The target was pyrroloquinoline quinone biosynthesis protein D from Hyphomicrobiales.

Target sequence: MTLRRERALVSQASLPAFKPHVRLQFDPVRGAWALLSPEKVFWPDEVSLDILRLCDGHNSMEQIQQRLAAQYEAPADEIAHDVEAFMQEWSDRSLVTL

Starting minibinder sequence: GLKKLLERFKKNPKENEKLLRLSYNMRLYAEGEASEESLEKFISKLMKGDEKKTKELMKLVKRYADAYKKGAKYEDYVEEYYEFVFMQ

In silico complex, binder last:
Amino acid sequence: MTLRRERALVSQASLPAFKPHVRLQFDPVRGAWALLSPEKVFWPDEVSLDILRLCDGHNSMEQIQQRLAAQYEAPADEIAHDVEAFMQEWSDRSLVTL
Amino acid sequence: GLKKLLERFKKNPKENEKLLRLSYNMRLYAEGEASEESLEKFISKLMKGDEKKTKELMKLVKRYADAYKKGAKYEDYVEEYYEFVFMQ
């Protein structure tokens, strides 16, 4: 038996999207963007928000990395690990599908 | 007002999170994505099982669910939620 059957793994072809009832919303009281679910609230930092805004089910991991690399004026391979780690963590938390 | 509430949230970020969850559960109910029973279960947990407070907050939340459908925003109702949940 392999433990990998219990975990969706990020690949370059993955198409990240929010799980049902997970939404980004601006909170005008705090002046910040929240990620809302029925059970929990998260306060993503600016980089996390840039990644999450691309999680629409229509951008592959590769496309997300290329778009962020252009935005940050950095090589895609230098940010790929951070974006992959971010997406894997959020998939593990059951906030995004891959 | 909103300024005063923001200052409180700086010192008590968990309070803001509770009100955001309450607002979101209300919105799911208003949009037909959560049942009245699901909303009541969430509200009962928030009120720590107090039946009187649960019934009263349900009435308030249903009123704001109607307002939300008519275009009300979070800032239009968050102060009343705060007063109900934390000041009564």
């Amino acid at each position: 038996m392999t433990l990998r059957r219990e975990r969706a793994l990020v690949s370059q072809a993955s198409l990240p999207a929010f799980k049902p009832h997970v939404r980004l919303q601006f909170d005008p009281v705090r002046g910040a963007w929240a990620l809302l679910s029925p059970e929990k609230v998260f306060w993503p930092d600016e980089v996390s928000l840039d990644i999450l805004r691309l999680c629409d089910g229509h951008n592959s991991m590769e496309q997300i990395q290329q778009r962020l690399a252009a935005q940050y004026e950095a090589p895609a391979d230098e940010i790929a690990h951070d974006v992959e780690a971010f997406m894997q963590e959020w998939s593990d938390r059951s906030l995004v599908t891959l | 007002g909103l300024k005063k509430l923001l200052e409180r949230f700086k010192k008590n970020p968990k309070e803001n999170e509770k009100l955001l969850r309450l607002s979101y559960n209300m919105r799911l109910y208003a949009e037909g994505e959560a049942s009245e029973e699901s909303l009541e279960k969430f509200i009962s947990k928030l009120m720590k099982g107090d039946e009187k407070k649960t019934k009263e907050l349900m009435k308030l939340v249903k009123r704001y669910a109607d307002a939300y459908k008519k275009g009300a925003k979070y800032e239009d109702y968050v102060e009343e939620y705060y007063e109900f949940v934390f000041m009564q």

All structures and all effects of sequence changes were computed predictions, not measurements.

The first step replaced L with E at position 6, in the binder's helix 1, where leucine rested against the target's V29. Predicted affinity was about the same, so the starting design remained the baseline. The glutamate only grazed V29, suggesting that the leucine contact had contributed little.

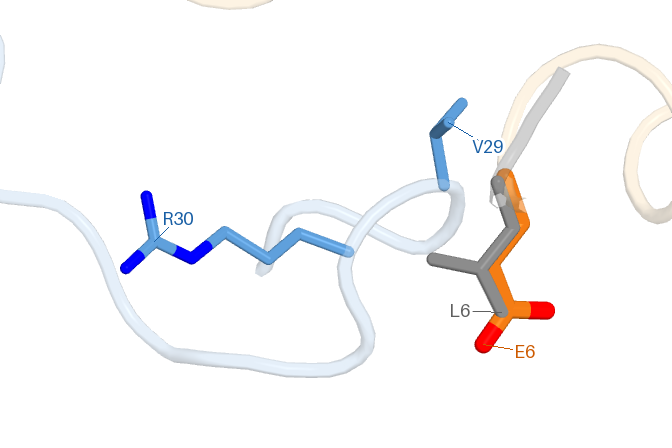
L to E at position 6, with the old side chain gray, the new one orange, and target V29 and R30 blue. Dashes in these pictures mark polar contacts in a single prediction; only those that persist from model to model count as bonds in the text.

Next came R to L at position 21, in helix 2, where arginine lay against the target's E39, K40 and V41. Predicted affinity increased greatly, and this variant became the baseline. Leucine touched the same residues. A compact nonpolar side chain probably suited V41 and the hydrocarbon portions of E39 and K40 better than a long, charged one.

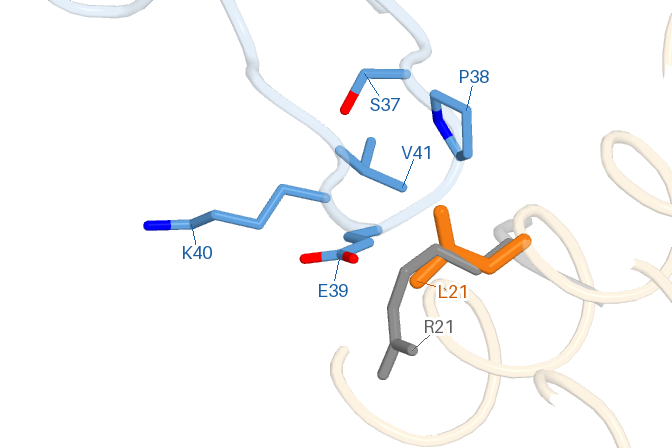
R to L at position 21, beside target residues S37 through V41.

The third step was Y to L at position 24, in helix 2. Tyrosine contacted the target's H21, R23, L36, S37 and P38, hydrogen bonding to R23 and the H21 backbone. The variant ranked level with the baseline and was not kept. Leucine gave up H21 and the hydrogen bonds but retained the other packing, which apparently sufficed.

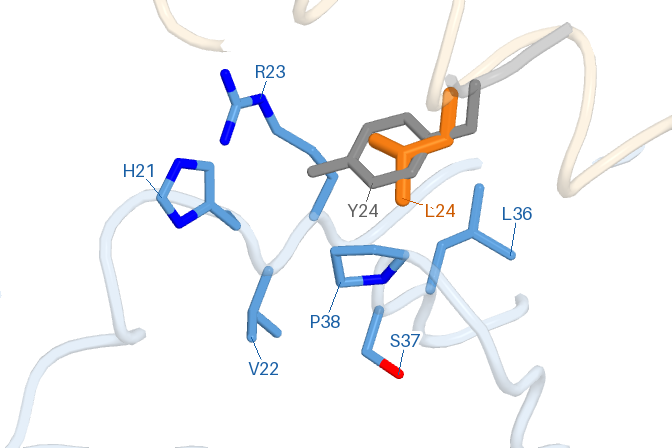
Y to L at position 24, among target H21, R23, L36 and P38.

The same tyrosine, spanning the target's H21 and R23 and its L36 to P38 stretch, was then changed from Y to T at position 24. Predicted affinity was far lower. Threonine scarcely reached that stretch, and the binder's E17 lost contact with target V41. The short side chain was probably unable to fill the site.

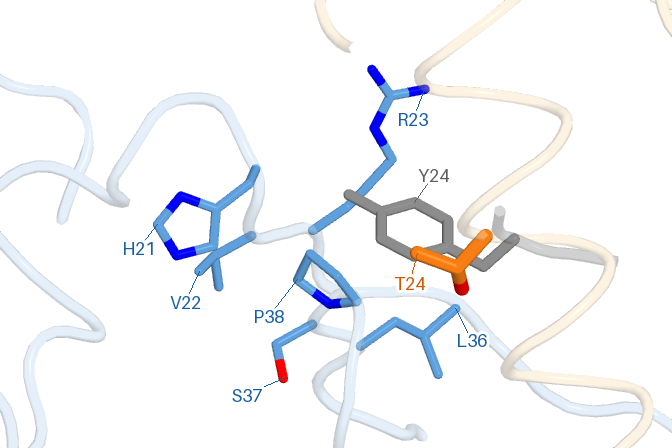
Y to T at position 24, with target H21, R23, L36, S37 and P38.

Back in helix 1, L to Y at position 6 replaced the leucine resting on the target's V29. This design ranked higher and became the baseline. Tyrosine also lay against V29. Its broad ring may have covered the valine better, though no new contact explained the gain.

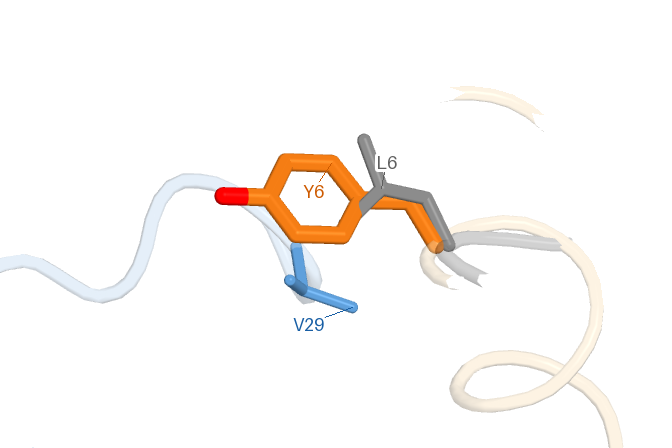
L to Y at position 6, next to target V29.

The sixth step, Y to W at position 24, replaced the ring that bonded to the target's H21 backbone and touched R23 and L36 through P38. Predicted affinity held steady, and the baseline stood. Tryptophan kept the bond and touched target V22 instead of P38, while the binder's E31 lost its salt bridge to target R23. The site seemed to accept large hydrophobic side chains of different shapes.

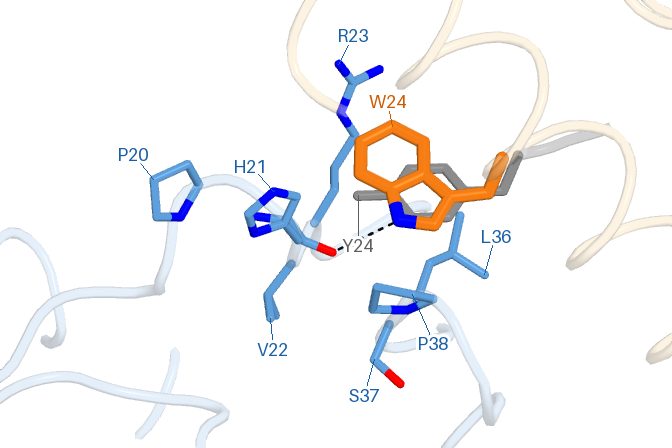
Y to W at position 24, among target H21, V22, R23, L36 and P38.

Two replacements then came together: F to L at position 9, in helix 1, and Y to L at position 24. Phenylalanine had touched the target's V29, and tyrosine its H21, R23 and L36 through P38. Predicted affinity increased, and both were carried into the baseline. The binder's L9 kept the V29 contact, and its L24 kept all but H21. Binder Y6 now reached target P28 and binder K10 reached V29, while binder E17 lost a salt bridge to target R30. Helix 1 may have settled closer to this target loop, but the position 9 replacement was not tested alone, so the credit belonged to the pair.

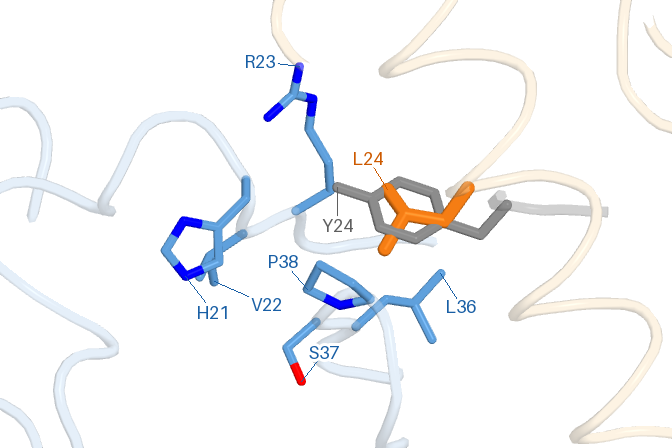
Y to L at position 24, facing target H21, R23, L36, S37 and P38.

L to K at position 24 followed, replacing the leucine seated on the target's R23, L36, S37 and P38. The variant ranked far lower. Lysine bonded to the target's H21 backbone but left S37 and P38. Binder L21 also lost target K40, and binder N25 lost its hydrogen bond to the P38 backbone. A positive charge was probably unwelcome on a largely nonpolar patch beside R23.

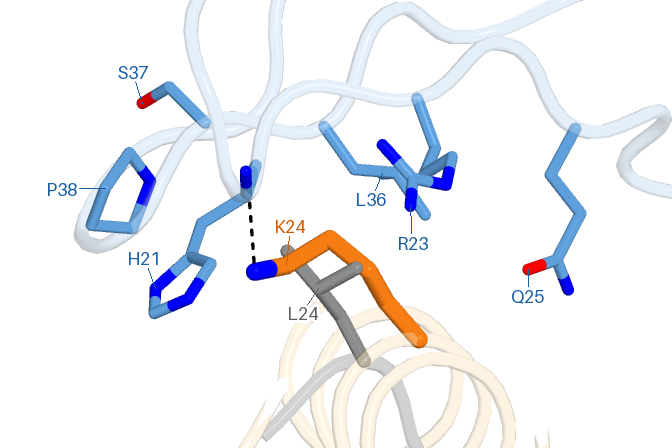
L to K at position 24, near target H21, R23, L36 and P38.

The ninth step combined N to S at position 16 with S to T at position 23, both in helix 2. Asparagine had hydrogen bonded to the target's D27 and touched V29, whereas the serine had no consistent partner. Predicted affinity decreased. The new S16 bonded to target R30, and T23 brushed target Q25. This step alone could not show which replacement was responsible.

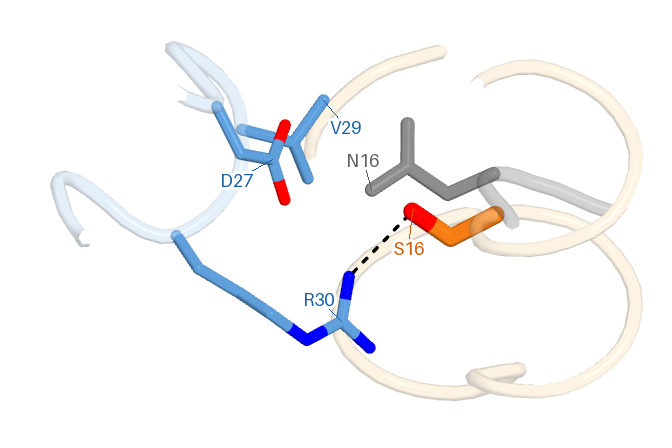
N to S at position 16, with target D27, V29 and R30.

L to W at position 21 enlarged the residue lying on the target's E39, K40 and V41. A large decrease in predicted affinity followed. Tryptophan kept those contacts and bonded to the target's S37 backbone, but binder N25 lost its bond to target P38. The double ring may have been too bulky to fit without disturbing its neighbours.

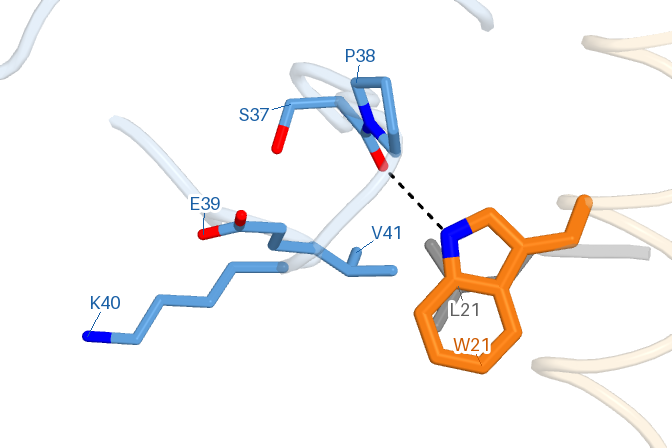
L to W at position 21, along target S37 through V41.

Farther along helix 2, L to Q at position 28 replaced a leucine that leaned on the target's H21. The design ranked lower. Glutamine still touched H21 and bonded to its backbone, and binder E33 gained a salt bridge to target R23, but binder L24 lost target P38. The polar gains apparently did not repay the loss of nonpolar packing.

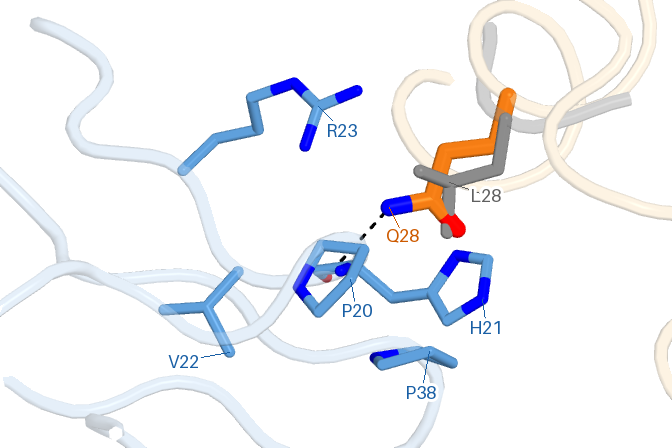
L to Q at position 28, near target H21, R23 and P38.

The next step, L to N at position 28, put a shorter amide in place of the same leucine on target H21. Predicted affinity was again lower. Asparagine also touched H21 and bonded to its backbone, with no contacts lost elsewhere. This suggested that leucine's nonpolar surface itself mattered.

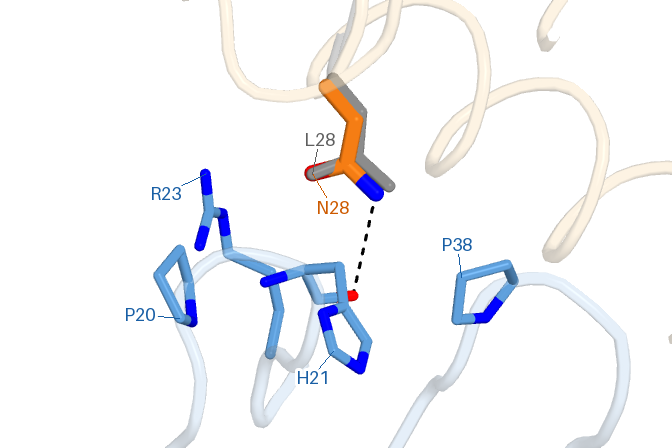
L to N at position 28, beside target P20, H21, R23 and P38.

In the middle of helix 2, L to N at position 20 replaced a leucine nestled against the target's D27, L36 and W43. This ranked below the baseline. Asparagine only skimmed target Q25, D27 and L36 and no longer met W43, while binder L24 lost target P38. A small polar group was likely a poor partner for the hydrophobic L36 and W43.

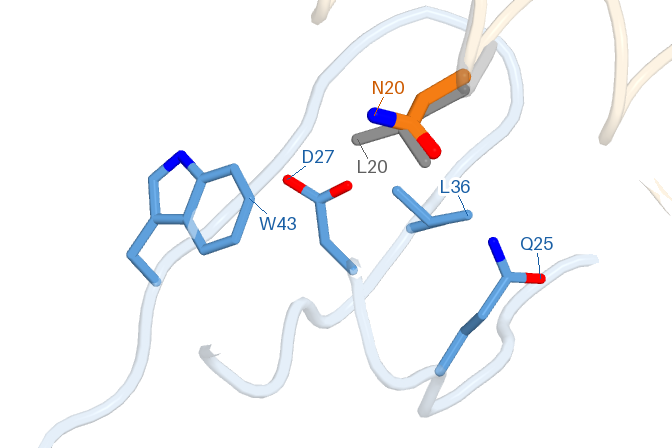
L to N at position 20, among target Q25, D27, L36 and W43.

L to F at position 21 revisited the leucine on the target's E39, K40 and V41. Predicted affinity was essentially unchanged, and leucine stayed. Phenylalanine held the same partners. Binder S23 gained a bond to target Q25, and binder R27 reached target R23 and the target's L24 backbone. Meanwhile, binder E17 lost target V41 and W43, and binder N25 lost target P38. These shifts may have cancelled out.

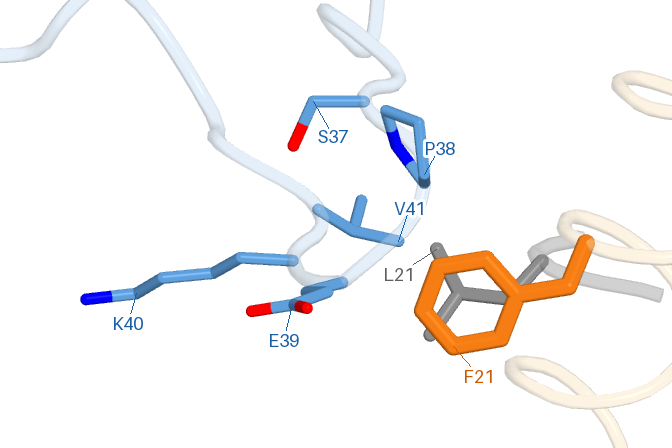
L to F at position 21, against target E39, K40 and V41.

Another step paired L to E at position 20 with E to P at position 31, both in helix 2. Leucine had contacted the target's D27, L36 and W43, and glutamate had formed a salt bridge with its R23. The variant ranked far lower, and no reliable bound arrangement was predicted. A negative charge near D27 and a helix-disrupting proline were both plausible causes, but their effects could not be separated.

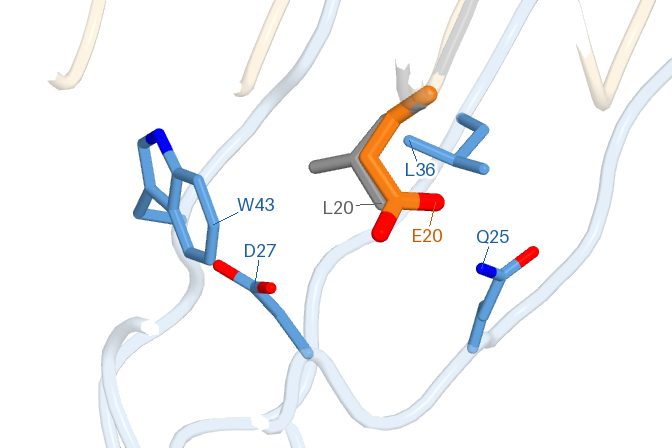
L to E at position 20, with the variant laid onto the baseline's pose beside target Q25, D27, L36 and W43.

N to E at position 16 replaced the asparagine that bonded to the target's D27 and touched V29. The design ranked about the same and was not adopted. Glutamate lay against target D27, V29 and R30, and both it and binder E17 formed salt bridges with R30. Repulsion from D27 may have offset that attraction.

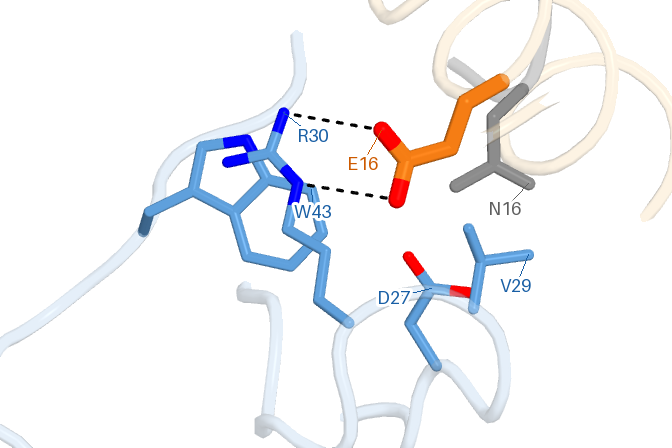
N to E at position 16, near target D27, V29, R30 and W43.

N to S at position 16 was then made alone, again replacing the partner of target D27 and V29. Predicted affinity hardly moved, leaving the baseline in place. Serine made only glancing contact with both, while binder E17 gained a salt bridge to target R30. The asparagine's hydrogen bond thus seemed dispensable, and the ninth step's decrease probably arose from threonine at position 23 or from the combination.

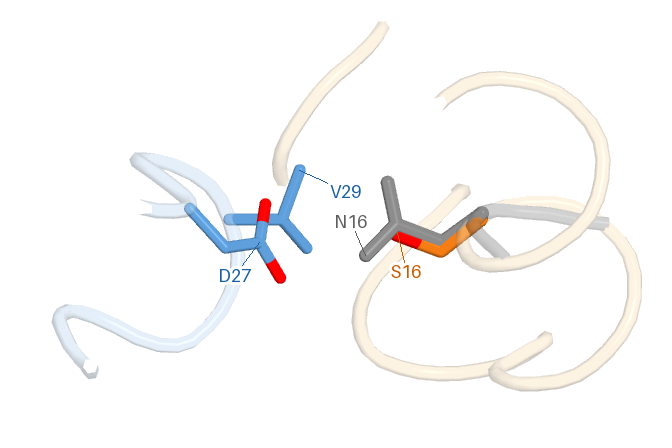
N to S at position 16, next to target D27 and V29.

L to Y at position 28 exchanged the leucine on the target's H21 for an aromatic residue. Predicted affinity decreased sharply. Tyrosine touched H21 and bonded to the backbone of target H21 and V22, but binder L24 lost target R23 and P38. The larger ring probably disturbed that neighbouring packing.

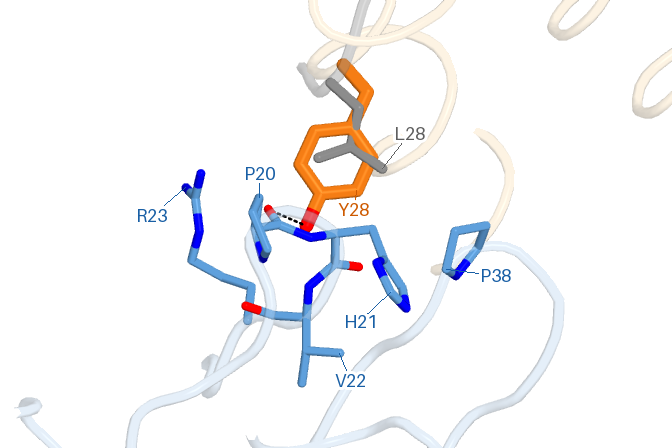
L to Y at position 28, with target H21, V22, R23 and P38.

The best design overall was the baseline from the seventh step, carrying Y6, L9, L21 and L24. It ranked far higher than the start, and its interface was predicted with confidence.

Final sequence: GLKKLYERLKKNPKENEKLLLLSLNMRLYAEGEASEESLEKFISKLMKGDEKKTKELMKLVKRYADAYKKGAKYEDYVEEYYEFVFMQ

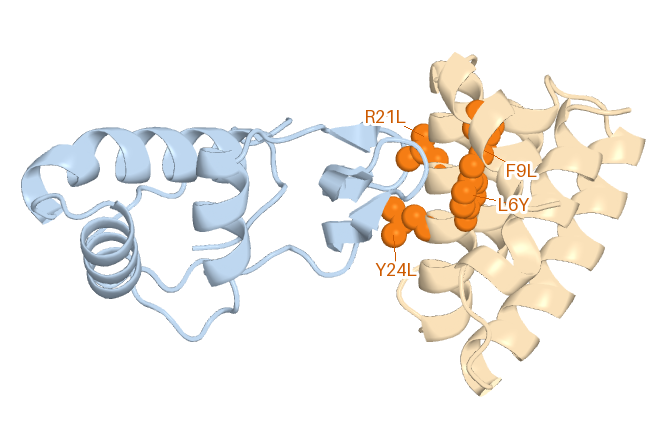
The final complex, with the target pale blue, the binder pale orange, and side chains that differ from the start as orange spheres.

Overall, the predictions favored a nonpolar face on helix 2, formed by binder positions 20, 21, 24 and 28. Position 20 preferred leucine to asparagine against target L36 and W43. Position 21, on target E39 through V41, did best with leucine or phenylalanine. Position 24 accepted leucine, tyrosine or tryptophan over target R23 and L36, and position 28 favored leucine against target H21. On helix 1, the favored design covered the target's P28 and V29 loop with Y6, L9 and K10. Polar links ran from binder E17, N25, R27 and E31 to target W43, P38, Q25 and R23 respectively, while position 16 tolerated asparagine, serine or glutamate.

The predictions disfavored arginine or tryptophan at position 21, threonine or lysine at 24, amides or tyrosine at 28, and glutamate at 20 combined with proline at 31. At the core positions, a new hydrogen bond to the target's backbone did not make up for losing a well-fitting leucine.